Designing an antibody Fv against the sulfur carrier protein ThiS

A phenylalanine sits beside a tyrosine on a helix of the target, the sulfur carrier protein ThiS from Bacillales. Nearby strands and loops mix hydrophobic and acidic side chains. The structures and outcomes described here are computed predictions, and real binding may differ.

Target sequence: MNLIINSDEVLVDDAVSTVADLLSYFELDQKVAIVELNRVILEKSKHADARLANGDVVEIVHFVGGG

Starting antibody: VH: QVQLVQSGAEVKKPGSSVKVSCKASGGSFSPFNYSWVRQAPGQGLEWMGGIVPNRGTTNYAQKFQGRVTITADESTSTAYMELSSLRSEDTAVYYCARKLMIYIPGLYGLDVWGQGTLVTVSS VL: AIRMTQSPSSVSASVGDRVTITCRASQGIGIDLAWYQQKPGRAPKLLISTASSLQSGVPSRFSGGGSGRGFTLTISSLQLEDFATYYCQQDYSTLLTFGQGTKVEIK

Computed backbone of the complex, before any changes:
Amino acid sequence: MNLIINSDEVLVDDAVSTVADLLSYFELDQKVAIVELNRVILEKSKHADARLANGDVVEIVHFVGGG
Amino acid sequence: QVQLVQSGAEVKKPGSSVKVSCKASGGSFSPFNYSWVRQAPGQGLEWMGGIVPNRGTTNYAQKFQGRVTITADESTSTAYMELSSLRSEDTAVYYCARKLMIYIPGLYGLDVWGQGTLVTVSS
Amino acid sequence: AIRMTQSPSSVSASVGDRVTITCRASQGIGIDLAWYQQKPGRAPKLLISTASSLQSGVPSRFSGGGSGRGFTLTISSLQLEDFATYYCQQDYSTLLTFGQGTKVEIK
């Protein structure tokens, strides 16, 4: 599946089907992240149910944890 | 816990080649870019080149262009660096390191490093 | 290639001292600068990414700042475990480059 992630074209593994899968793929699932899918900010509770399609535009923003 | 495990130390003669491996274990391989960085005894860090496995592209520092070849094998989660026409000044510890392939402020840097591979070039 | 120049090359300091290390780029690099700590015989450790973002598990006495061409790493109260060599590294170009390093030594 080809996605546009943070303005980059990325070929992701066939096993990636949801936003939660995508975060796990990048090893971001244990970090504080905000995901925007096709210009819609997704609540964290929706990540597991938000399905990805070829050509989807994803923005991932990380909050820097307290130091 | 992701680890980058490198191949063992090598002793080489001038004019020969060395190929160092870097296996990613306990994590994903494909969503990261891999760099090779060396450090001669008592010296600083020197970036040699890197590979973007997702795109199949490589970049090399001009100093090493023509002598270094960096490859990746996604099926074994392993990056490789081969340095040819070895000289005594190539004696160094060679590190592999990874960074996230996508730009995310706060997460964009060489965050996991291999243990290093000592390559000694002597006659 | 983008040249990174660190200052000073070394500093002698005592526990509790404030230490500031500077890094200058030969061209503008935005905030695409990282800082690494290296102890003898060990691989480098990422401390700060994107100029000011502290990595997980790094003590809050470390801070980074700057943009464009000038950057700083500050250790607000030096501890025994902070005696090491520090490197800046630009990630603006596909051709990565490191500064020459700054050795922080016990006085």

Numbering is sequential along each chain. Heavy-chain and light-chain residues belong to the antibody. Each mutant is built on the best design so far and compared with it.

Q: Suppose heavy-chain R55L is introduced. What happens to binding?

A: Probably little change is to be expected, and the mutation is not kept. In CDR-H2, Arg55 hydrogen-bonds to the backbone of target Glu9, while leucine finds no lasting contact. That bond alone seems to be worth little.

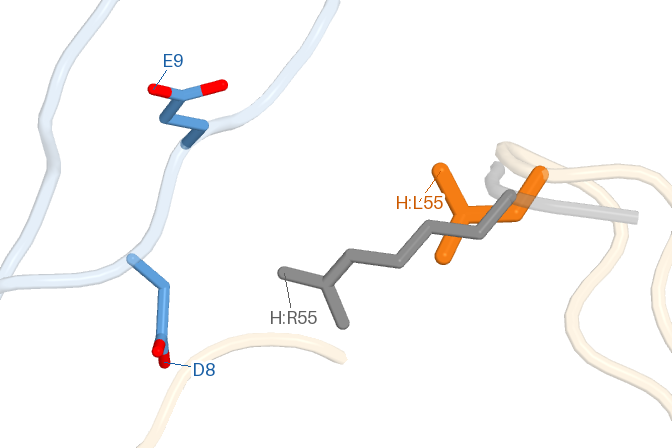
Heavy-chain R55L near target Asp8 and Glu9, with the old side chain gray, the new one orange and target residues blue. Each close-up shows one of several predicted models, with close polar atoms joined by dashes; the text counts only contacts that most of the models share.

Q: Does heavy-chain S28R improve complementarity with the target?

A: Yes, predicted binding improves, and the mutation is kept. In CDR-H1, serine's hydrogen bond to the backbone of target Tyr25 gives way to arginine packing against that residue, while the backbone bond to target Glu27 persists. The longer side chain plausibly covers more of the tyrosine.

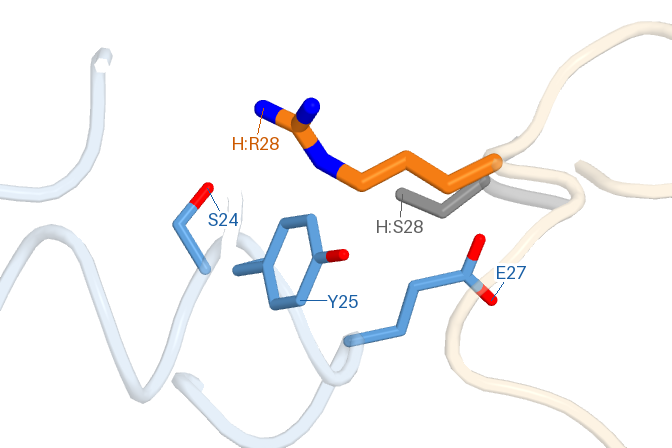
Heavy-chain S28R with target Ser24, Tyr25 and Glu27.

Q: What is the predicted effect of heavy-chain P31A?

A: Negligible, so proline stays. Alanine rests against target Tyr25 and Phe26 as proline does, suggesting that this CDR-H1 position does not need the ring. Elsewhere, light-chain Ser53 meets target Val64, and heavy-chain Arg28 loses its backbone bond to target Glu27.

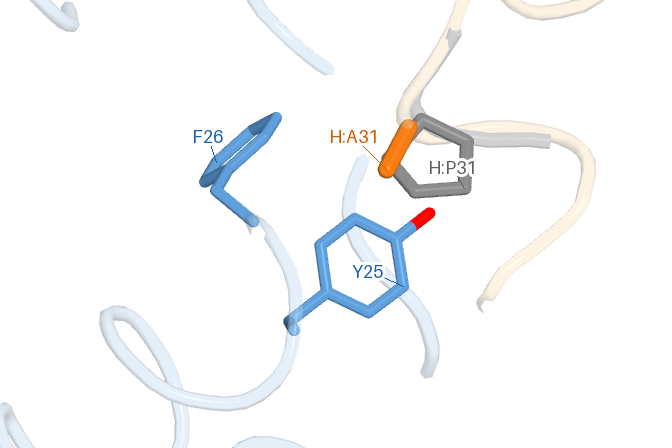
Heavy-chain P31A with target Tyr25 and Phe26.

Q: What is the verdict on heavy-chain L100R: tighter, looser or the same?

A: Looser, by prediction, so leucine stays. This CDR-H3 leucine lies against target Phe26. Arginine instead hydrogen-bonds to the backbones of target Phe26 and Glu27 and contacts target Leu28, while heavy-chain Ile104 loses target Ile60. The polar bonds apparently fail to repay the lost hydrophobic packing.

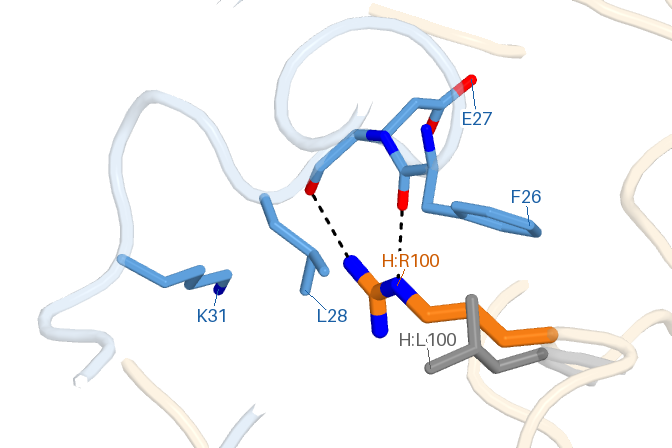
Heavy-chain L100R with target Phe26, Glu27, Leu28 and Lys31.

Q: If heavy-chain S30N/I102L/G106R is made, does binding suffer?

A: Yes, it is predicted to suffer, and the mutant is dropped. In CDR-H1, Asn30 hydrogen-bonds to target Tyr25, which serine only grazes. In CDR-H3, Leu102 keeps isoleucine's contacts with target Ile5 and Phe26, and Arg106 brushes target His62, as glycine does, along with Val64. These contacts do not explain the decline.

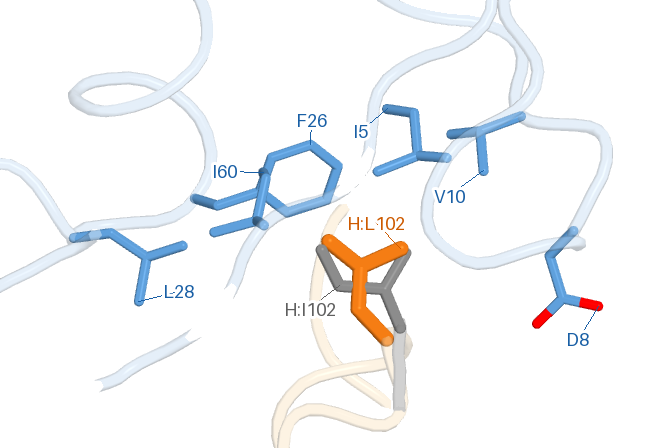
Heavy-chain I102L with target Ile5, Phe26 and their neighbors.

Q: Suppose heavy-chain R55K is introduced. How does binding respond?

A: It is expected to improve, and the mutation is carried forward. Lysine keeps the bond to the backbone of target Glu9 and adds a salt bridge to target Asp8. Since leucine does about as well as arginine here, the gain probably comes from placing the charge well, more than from simply having one.

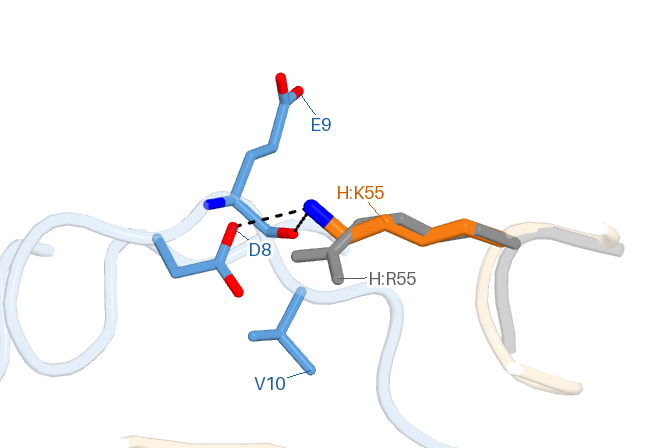
Heavy-chain R55K with target Asp8, Glu9 and Val10.

Q: Does heavy-chain R28L/P31V/R98N improve the fit?

A: No, predicted binding worsens greatly, and the mutant is dropped. Leu28 and Val31 preserve the CDR-H1 contacts with target Tyr25, Phe26 and Glu27, and heavy-chain Ile104 gains target Leu28. In CDR-H3, however, Asn98 loses arginine's salt bridge to target Glu27. That is the likeliest cause, though no mutant isolates it.

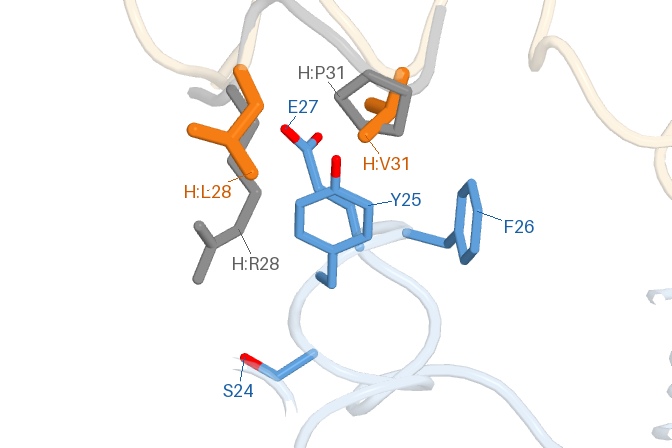
Heavy-chain R28L/P31V with target Tyr25, Phe26 and Glu27.

Q: What is the predicted effect of heavy-chain R28F with light-chain D91N?

A: Improvement. Both mutations join the best design so far. Heavy-chain Phe28 still packs against target Tyr25 but gives up the backbone bond to target Glu27, and heavy-chain Ile104 gains target Leu28. Light-chain position 91, in CDR-L3, has no stable contact before or after. Pairing aromatic rings may help, but the credit cannot be divided.

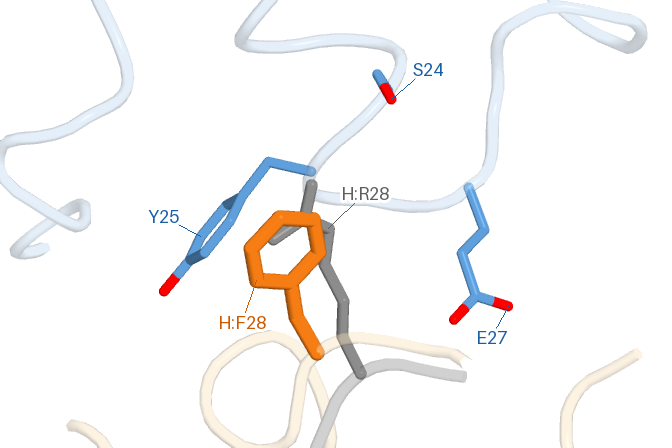
Heavy-chain R28F with target Ser24, Tyr25 and Glu27.

Q: Is binding tighter, looser or the same with heavy-chain N33D/N54Q/L100P?

A: Much looser, as modelled, so the mutant is discarded. Heavy-chain position 33 remains without a firm contact, and Gln54 keeps asparagine's bond to the backbone of target Leu11 while adding packing there. Heavy-chain Pro100 and Met101 both lose target Phe26. Heavy-chain Ile104 loses target Ile60 and His62, although neighboring Pro105 gains a backbone bond to that histidine. The new proline may distort CDR-H3.

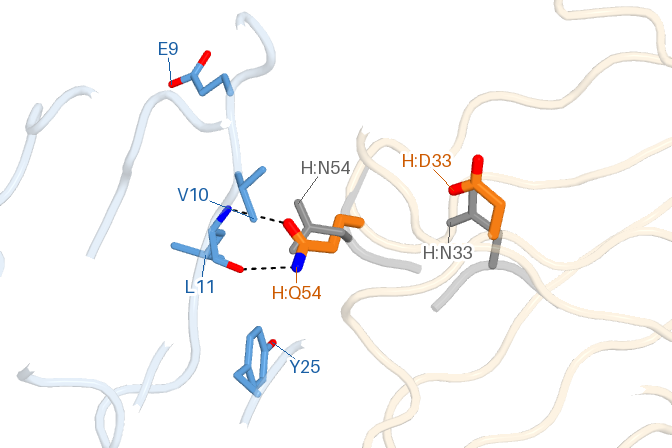
Heavy-chain N33D/N54Q with target Glu9, Val10, Leu11 and Tyr25.

Q: If heavy-chain F28W/N54L/L100H is made, does binding suffer?

A: Yes, severely in the prediction, and nothing is kept. Trp28 extends from target Tyr25 to Asp13 and Ala15, but heavy-chain Leu54 loses the bond to the backbone of target Leu11. Heavy-chain His100 still contacts target Phe26 and bonds to its backbone. Elsewhere, heavy-chain Lys55, Met101 and Ile104 lose target Glu9, Phe26 and His62 respectively, while heavy-chain Val2 and Pro105 gain target Glu27 and His62. The losses across CDR-H2 and CDR-H3 seem to outweigh the gains.

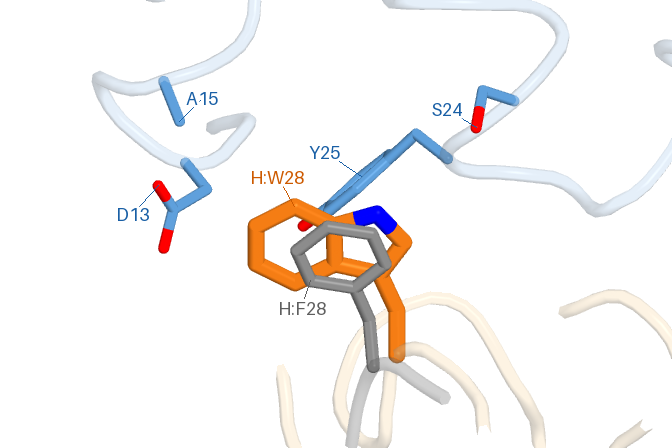
Heavy-chain F28W with target Asp13, Ala15, Ser24 and Tyr25.

Q: Suppose heavy-chain F32S/N54S/I104T is introduced. What happens to binding?

A: It is expected to weaken sharply, and the mutant is set aside. Beforehand, Phe32 lies against target Glu27, Asn54 bonds to target Leu11, and Ile104 contacts target Leu28, Ile60 and His62. Smaller polar side chains may give up these contacts, but the mutant cannot be placed reliably enough to tell.

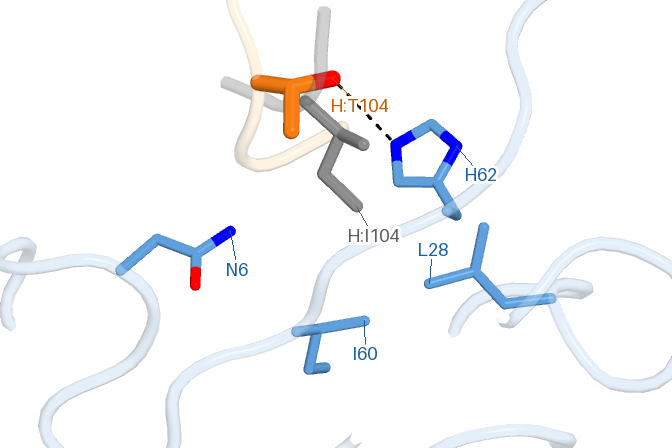
Heavy-chain I104T with target Asn6, Leu28, Ile60 and His62.

Q: Does heavy-chain M101I improve complementarity?

A: No, computed binding worsens, so methionine stays. From CDR-H3 it spans target Val10 and Phe26, whereas isoleucine reaches only Phe26. A new hydrogen bond from heavy-chain Ser30 to target Tyr25 does not compensate. The long, unbranched side chain appears to suit this gap better.

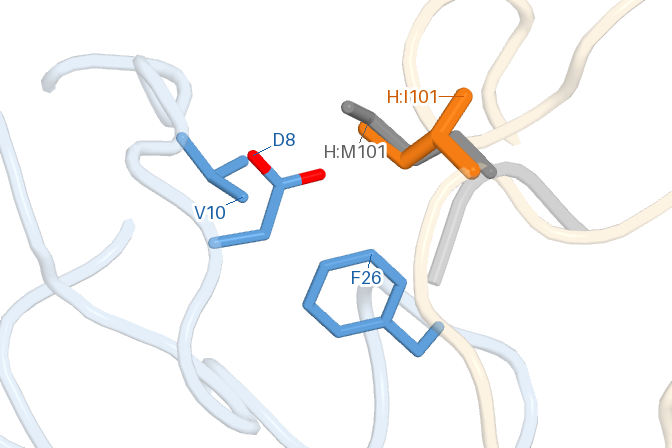
Heavy-chain M101I with target Asp8, Val10 and Phe26.

Q: What is the predicted effect of heavy-chain L110F?

A: Negligible, and leucine is retained. Neither side chain at this CDR-H3 position holds a contact with the target, which probably explains the indifference.

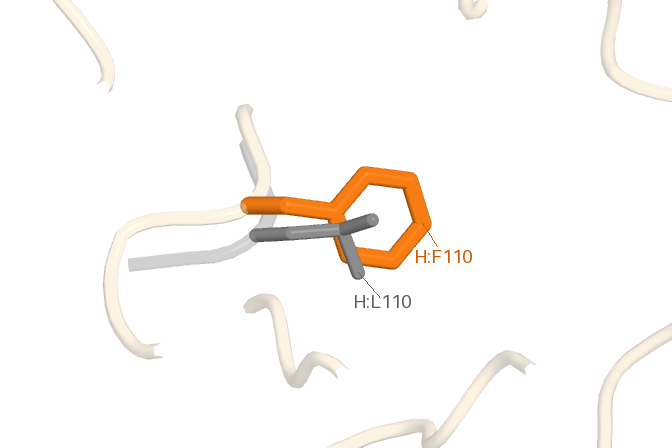
Heavy-chain L110F, with no target residue near enough to draw.

Q: What is the verdict on heavy-chain F28M/F32N/M101R: tighter, looser or the same?

A: Far looser, by prediction, and the mutant is dropped. The outgoing side chains cover target Tyr25, Glu27, Val10 and Phe26, and the new complex is too uncertain for its contacts to be read. Losing aromatic rings and putting a charge beside hydrophobic residues are both plausible costs.

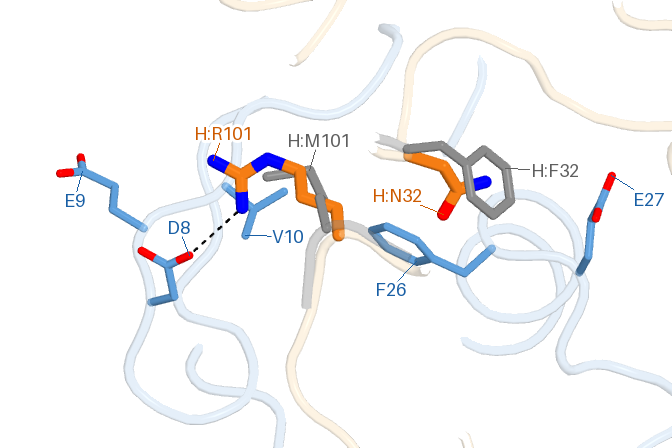
Heavy-chain F32N/M101R with target Val10, Phe26, Glu27 and their neighbors.

Q: If heavy-chain G26K and light-chain G30S/S53G are made, does binding suffer?

A: No, it is actually predicted to improve, and all three are kept. Heavy-chain position 26 and light-chain position 30 lack stable contacts before and after. In CDR-L2, Gly53 grazes target Val64 where serine has no lasting contact, and heavy-chain Phe28 now also reaches target Asp13. The loops may settle differently, but the contacts give no clear explanation.

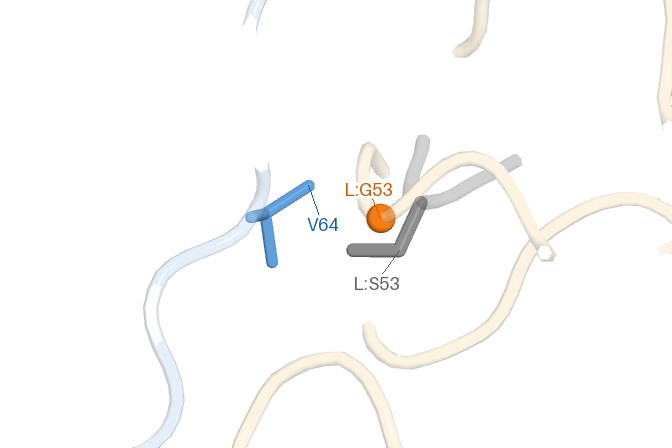
Light-chain S53G with target Val64.

The best design overall carries heavy-chain G26K/S28F/R55K and light-chain G30S/S53G/D91N. It is predicted to bind far better than the starting antibody, and its interface is modelled with confidence.

Final antibody: VH: QVQLVQSGAEVKKPGSSVKVSCKASKGFFSPFNYSWVRQAPGQGLEWMGGIVPNKGTTNYAQKFQGRVTITADESTSTAYMELSSLRSEDTAVYYCARKLMIYIPGLYGLDVWGQGTLVTVSS VL: AIRMTQSPSSVSASVGDRVTITCRASQGISIDLAWYQQKPGRAPKLLISTASGLQSGVPSRFSGGGSGRGFTLTISSLQLEDFATYYCQQNYSTLLTFGQGTKVEIK

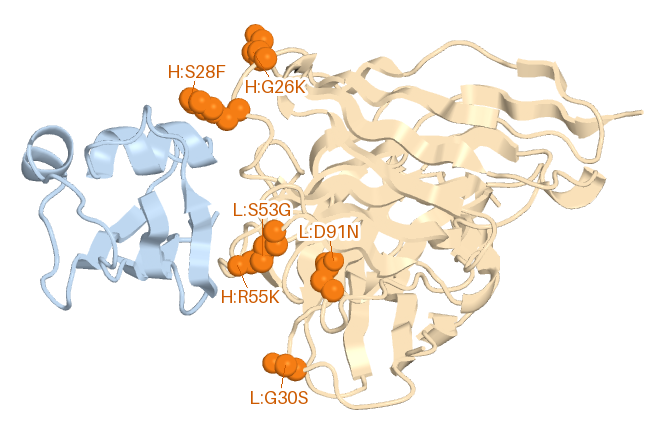
The final complex, with the target pale blue, the antibody pale orange and side chains that differ from the start as orange spheres.

The predictions favor a hydrophobic CDR-H3 spread over target Phe26 and its surroundings. Heavy-chain Leu100, Met101 and Ile102 gather around that ring, with the methionine also reaching target Val10 and the isoleucine target Ile5. Heavy-chain Ile104 and Leu107 extend the patch toward target Ile60 and His62. Beside target Tyr25, a large side chain such as phenylalanine is favored at heavy-chain position 28, while position 31 accepts proline or alanine.

Around this core, the favored design places polar groups precisely. Heavy-chain Lys55 pairs with target Asp8, heavy-chain Arg98 with target Glu27, and heavy-chain Asn54 with the backbone of target Leu11. The predictions argue most directly against arginine at heavy-chain position 100 and isoleucine at 101. Replacing heavy-chain Phe32, Asn54 or Arg98 also looks risky, although that evidence comes only from combined mutations.